# Editing a nanobody against an AIG2-like protein

The target, an AIG2-like family protein from Pseudomonadota: MTSETFLYFAYGSNMSAPRLLAADRTPSAQWMGAARVAGYRLVFDKVGRDGSGKADCERTGAPTDVVHGALFRIALGDRPALDRAEGLGNGYDAFEIGVDTDSGVASALTYLATRKDAALRPFTWYMHHVLHGARQCGLPSAYIAAIERVTAVRDLDAVRETHELSIYSKR

The starting nanobody: QVQLQESGGGLVQPGGSLRLSCAASGSISSILSMGWYRQAPGKQRELVAAIMRSGSTNYADSVKGRFTISRDNAKNTVYLQMNSLKPEDTAVYYCTAGTIRGTGFYWGQGTQVTVSS

This is the structural model for those sequences.
Amino acid sequence: MTSETFLYFAYGSNMSAPRLLAADRTPSAQWMGAARVAGYRLVFDKVGRDGSGKADCERTGAPTDVVHGALFRIALGDRPALDRAEGLGNGYDAFEIGVDTDSGVASALTYLATRKDAALRPFTWYMHHVLHGARQCGLPSAYIAAIERVTAVRDLDAVRETHELSIYSKR
Amino acid sequence: QVQLQESGGGLVQPGGSLRLSCAASGSISSILSMGWYRQAPGKQRELVAAIMRSGSTNYADSVKGRFTISRDNAKNTVYLQMNSLKPEDTAVYYCTAGTIRGTGFYWGQGTQVTVSS
């Protein structure tokens, strides 16, 4: 019995394959390549459960605004864990979106922010995940440089920070 | 839809080199990326390296600087040059192709790479 699969467009911390492939997330995820959506910009104003800003693929309608990300194929059986990891209904909702790829347009699942606060800042460990994924995926250097310039704040919960970054020291 | 034919595995001493190749055939126009995953006993499959049609590459941190993926678009073939091999590189290596349509992700039969003294 082969499980049905879906495409997932990640533009935030889930671009990091080590994070996305964790056993309690989507171990079935298979990296497909880079993808992008025009008419959107990347900001970090989605209200996180930990009080920090998370990635927001914000629609602007401007054709020169582009969000880059990673495209993954995932077994349908992993969808509930992905929804939980994304906090579906807690500041993100699930959408199907057309993404541009080097092989044409694909329809992919993504999570778009529904709860936003422009005063929030992302934690430095969160930005580490975003940058790791962006570099691993080979996103444009100017795009990565813009992410590097985002103001981030240190998480005062040192146990959480250590836990989040531990996936990079084990390999 | 897509068939993948791999070759090049084997037994090698630490510090040695191997070159894997994988040719794609069938419905190749929809292929977005090709690459290699590996699986050691008792471990999950992990991405090793992938290359997009455009030539952009993605490498696992554990292989950066040691492995090089390349693509011959005329032959629809990808190559993985594996240098400075270590015992922890021992695994079955699977060629993969990701497509944006249909079943969406295709696997080769796997080839064993063993690095030991």

The site centres on the target strand carrying Q30, W31 and M32. The binder's A50, M52 and N58, in the CDR2 loop, gather around target W31, while binder S33 and Y37 hydrogen-bond to the strand's backbone. CDR3 reaches target Q30 and R73. Numbering is sequential along each chain, not by an antibody scheme.

Every structure and effect described here is computed by prediction, not measured. Each round edits the template, meaning the best design so far.

## 1. What do S54A and T103R do?

In CDR2, S54 hydrogen-bonds to target D102; in CDR3, T103 grazes target T5 and R73. Predicted affinity rises sharply, and both edits enter the template.

The binder shifts: its S33 now bonds to the backbone of target W31, and its Y37 meets target L21. A54 has no lasting contact and R103 only brushes target M1, so the gain may come from the new seating.

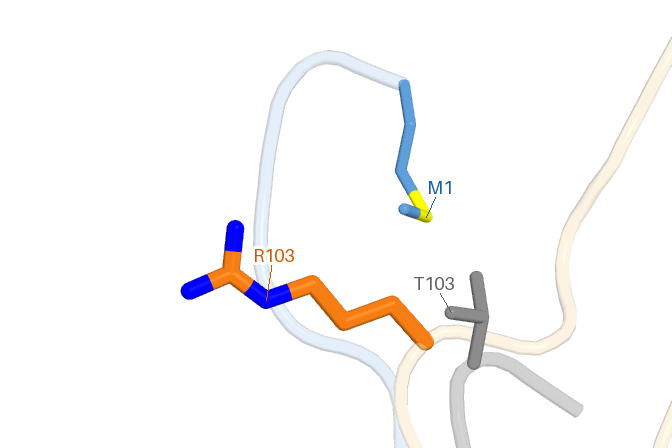
T103R near target M1, with the old side chain gray, the new one orange and the target's residues blue. Dashes in these pictures mark polar contacts in a single prediction; a bond that most other predictions lack is treated as absent in the text.

## 2. How do A54Y and T57F fare?

Both sit in CDR2, where A54 has no regular partner and T57 skims target W31 and Q136. The variant comes out far behind in the prediction. No reliable binding arrangement emerges; perhaps two aromatic rings crowd this edge.

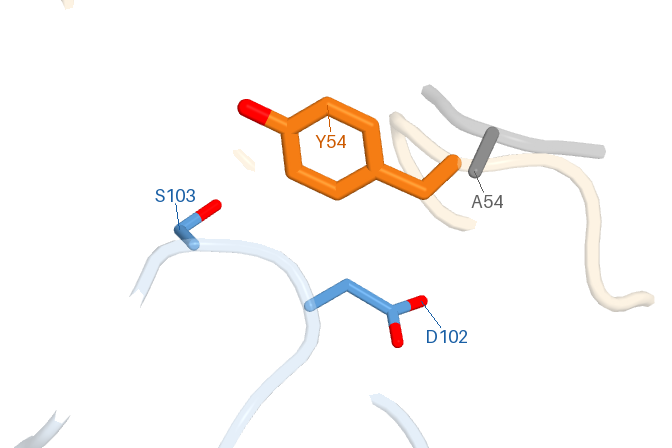
A54Y overlaid on the template's pose, near target D102 and S103.

## 3. What happens with G98W and I100S?

These CDR3 residues bond through their backbones, G98 to target Q30 and I100 to target R73. Predicted affinity falls steeply, and the binder's placement becomes uncertain. Tryptophan may not fit where glycine lies, and serine gives up hydrophobic bulk.

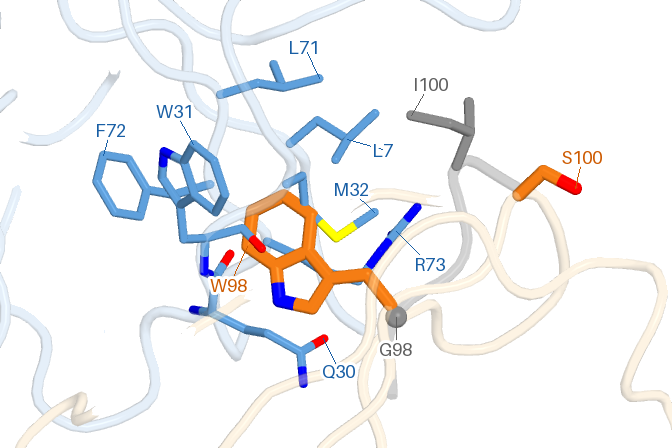
G98W and I100S on the template's pose, with target Q30, M32 and R73.

## 4. What about T57D with I100T?

T57 lightly touches target W31 and Q136, and I100's backbone bonds to target R73. This is expected to be a much weaker binder. With no dependable complex to inspect, one guess is that polar threonine suits position 100 poorly, though the new charge could also matter.

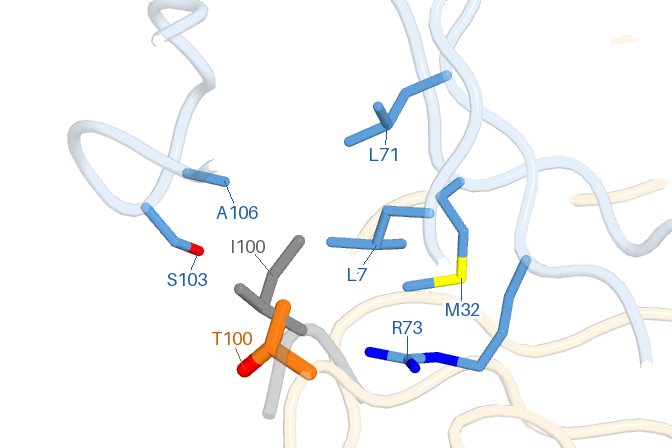
I100T on the template's pose, among target L7, M32 and L71.

## 5. Where do T57M and T96N lead?

Both threonines make glancing contacts, T57 with target W31 and Q136, and CDR3's T96 with target Q30. The prediction puts the pair far behind. It finds no convincing placement, which such faint original contacts do not explain.

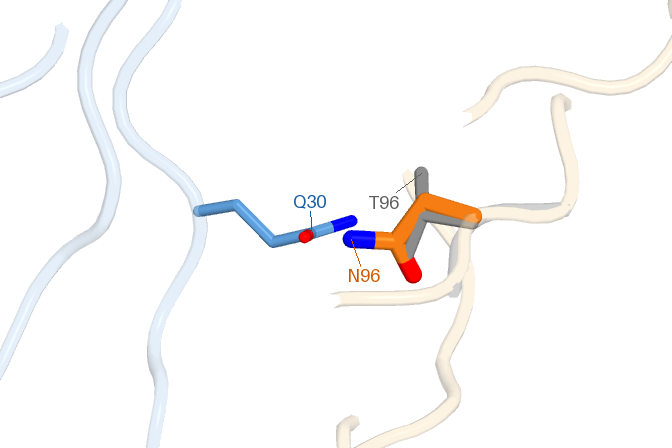
T96N overlaid on the template's pose, beside target Q30.

## 6. How does the binder respond to S33H and R101L?

CDR1's S33 bonds to target W31's backbone and rests against target M32, while CDR3's R101 grazes target R73. Predicted affinity drops heavily, leaving no trustworthy pose. Histidine may be too large for serine's place against the strand.

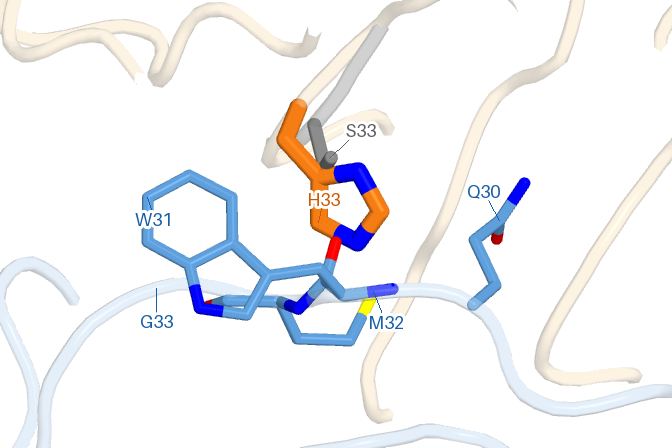
S33H on the template's pose, against target W31 and M32.

## 7. What follows from A97G and G98D?

Both CDR3 residues hydrogen-bond to target Q30 through their backbones. A much weaker binder is expected, and its position is unresolved. The new glycine might loosen the loop, while aspartate adds bulk and charge close to the target.

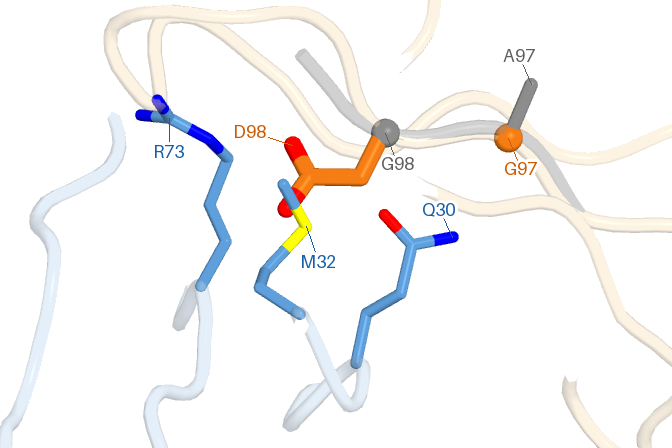
A97G and G98D on the template's pose, near target Q30, M32 and R73.

## 8. How do M52A and G98Y compare with the template?

M52 lies across target W31, M32 and G33; G98's backbone bonds to target Q30. The variant trails far behind in the prediction, with no settled pose. Lost packing at 52, crowding at 98, or both could be responsible.

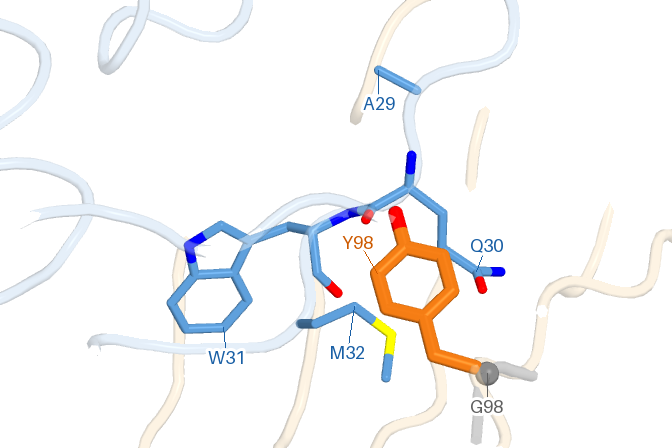
G98Y on the template's pose, beside target Q30, W31 and M32.

## 9. What changes with A50G and G102D?

A50 sits against target W31, and CDR3's G102 just reaches target R73. Predicted affinity falls a long way.

Binder D102 gains a backbone bond to target R73, but G50 scarcely meets W31, and binder M52 loses target M32. Even alanine's single methyl group may be valuable against the tryptophan.

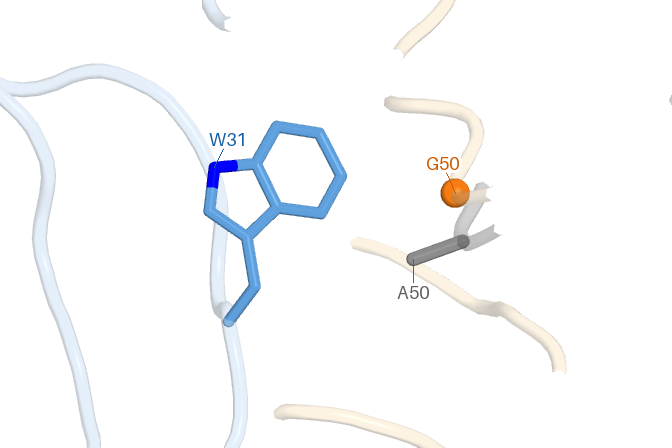
A50G beside target W31.

## 10. What comes of N58G and G102A?

N58 nestles against target W31 and Q136, while G102 brushes target R73. This design is expected to bind much more weakly and cannot be placed reliably. Removing the asparagine plausibly uncovers part of W31, and alanine may restrict the CDR3 backbone.

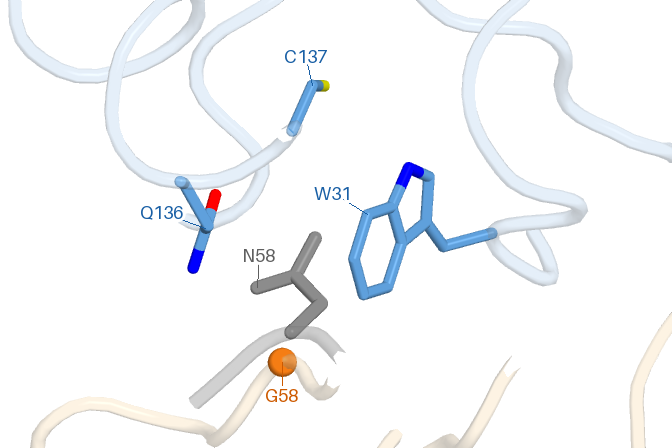
N58G with target W31, Q136 and C137.

## 11. What if M52A is paired with I100L?

M52 covers target W31 through G33, and I100 holds target R73 by a backbone bond. The pair comes out behind in the prediction.

L100 keeps that bond and adds packing against target S103 and A106. However, A52 reaches only W31, and two CDR3 backbone bonds to target Q30 disappear. These losses seem to outweigh the new packing.

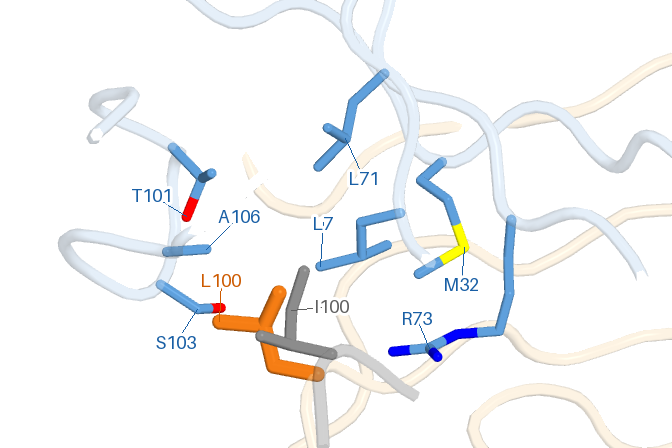
I100L among target M32, R73, S103 and A106.

## 12. And I100L with R103K?

I100 has its backbone bond to target R73, and R103 skims target M1. Predicted affinity rises, making this the new template.

L100 preserves the R73 bond, and K103's backbone gains one to target T5, which may help. Leucine is evidently acceptable here, pointing to M52A as the likelier liability in round 11, although neither edit is tested alone.

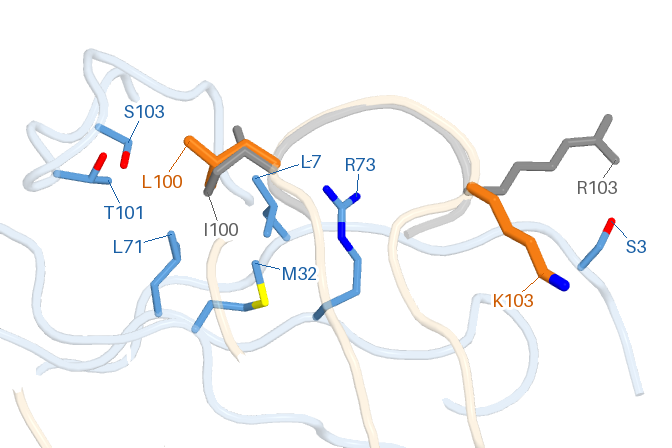
I100L and R103K with target S3, M32 and R73.

## 13. How do M52A and F105L play out?

M52 spans target W31 through G33, while CDR3's F105 contacts target T5, Q30, R73, I74 and A75. The prediction leaves this variant far behind.

A52 makes only faint contacts, and L105 loses target R73 and I74. Both smaller side chains probably cover too little surface.

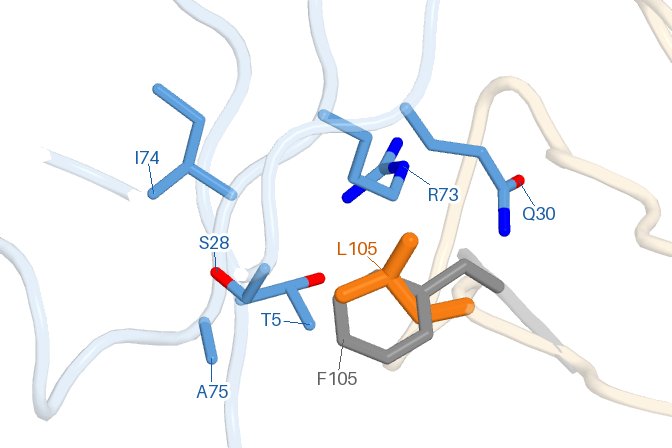
F105L amid target T5, Q30, R73, I74 and A75.

## 14. What is the effect of Y59K and K103D?

CDR2's Y59 grazes target Q136, and K103's backbone bonds to target T5. The result is expected to be a stronger binder, and both edits join the template.

K59 bonds to Q136 through its backbone, and D103 to T5 through its side chain. Framework residues R45 and D61 add bonds to target P27's backbone and Q136, respectively. This wider polar network may explain the gain.

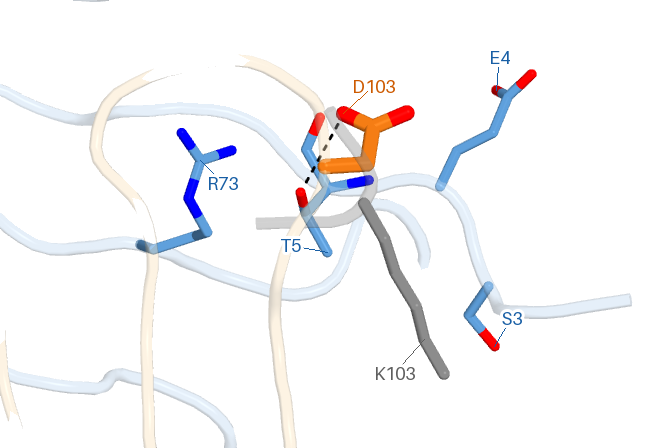
K103D near target S3, E4, T5 and R73.

## 15. What do N58Y and R101L bring?

N58 lies against target W31 and Q136; R101 bonds to the backbone of target V105. There is a large fall in predicted affinity.

Y58 keeps both contacts and adds a bond to Q136, but binder D61 switches from Q136 to target H132. Leucine cannot make arginine's side-chain bond, and binder Q44 loses its bond to target P18. Together these changes likely cost more than tyrosine adds.

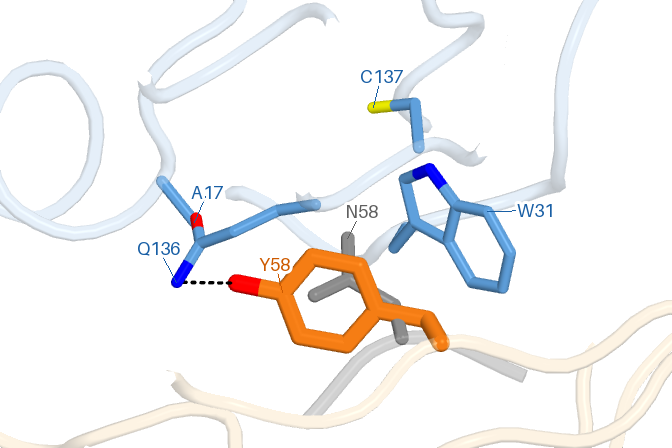
N58Y beside target W31 and Q136.

## 16. How do A50Y and L100I turn out?

A50 touches target W31, and L100 contacts target R73, S103 and A106. The design lands far behind in the prediction, without a credible pose. Since earlier templates accommodate isoleucine, the bulky tyrosine beside W31 is the likelier cause.

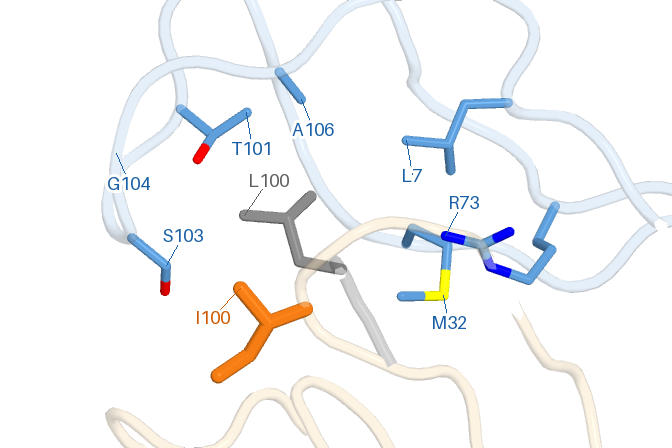
L100I on the template's pose, near target R73, S103 and A106.

## 17. What results from D103T and F105L?

D103 bonds to target T5, and F105 spreads across the target patch around Q30, R73 and A75. Predicted affinity falls sharply.

The binder adopts a different pose, with L105 against target P63 and T64, and T103 lacking a stable partner. The ring and the aspartate may together help anchor CDR3.

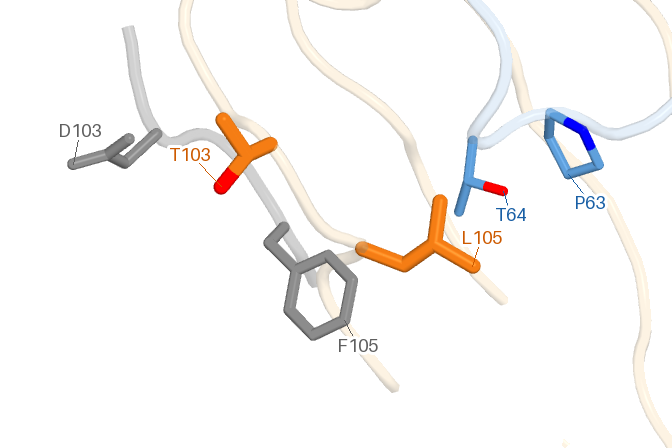
F105L and D103T near target P63 and T64, with the old binder laid onto the new pose.

## 18. Where do G98M and D103E leave the design?

G98 lightly meets target Q30 and M32, while D103 bonds to target T5. A far weaker binder is expected, with no clear placement. Methionine may crowd the strand, and the longer glutamate may miss T5.

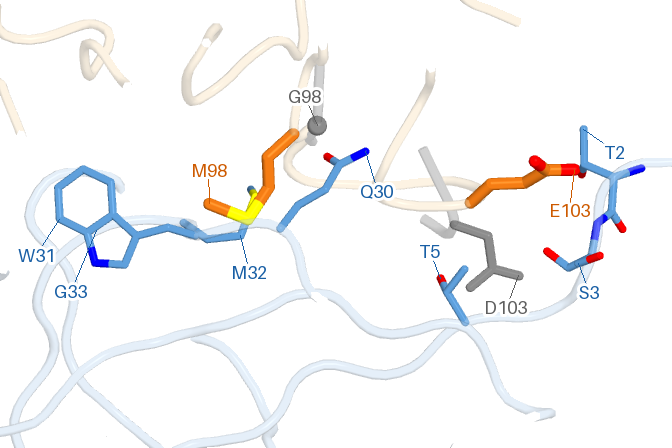
G98M and D103E on the template's pose, with target T5, Q30 and M32.

## What this target wants

The best design is the template from round 14, which carries S54A, Y59K, I100L and T103D relative to the start. It comes out far ahead of that start in the prediction, with a confidently modelled interface.

Its sequence: QVQLQESGGGLVQPGGSLRLSCAASGSISSILSMGWYRQAPGKQRELVAAIMRAGSTNKADSVKGRFTISRDNAKNTVYLQMNSLKPEDTAVYYCTAGTLRGDGFYWGQGTQVTVSS

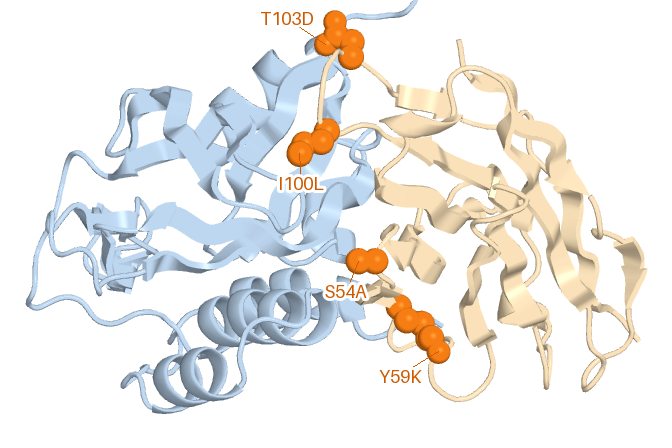
The final complex, with the target pale blue, the binder pale orange and the changed side chains as orange spheres.

The predictions favor a close fit around target W31: a small alanine at binder position 50, a long hydrophobic methionine at 52 and asparagine at 58, with binder S33 and Y37 bonding to its backbone. Nearby, the binder's K59 backbone and D61 side chain engage target Q136.

In CDR3, they favor backbone bonds to target R73, a hydrophobic side chain at 100, arginine at 101, aspartate at 103 to reach target T5, and an aromatic ring at 105.

They argue against adding bulk at binder positions 33, 50 or 98, and against trimming 50, 52, 58 or 105. Because every edit comes paired with another, these preferences for individual positions remain inferences.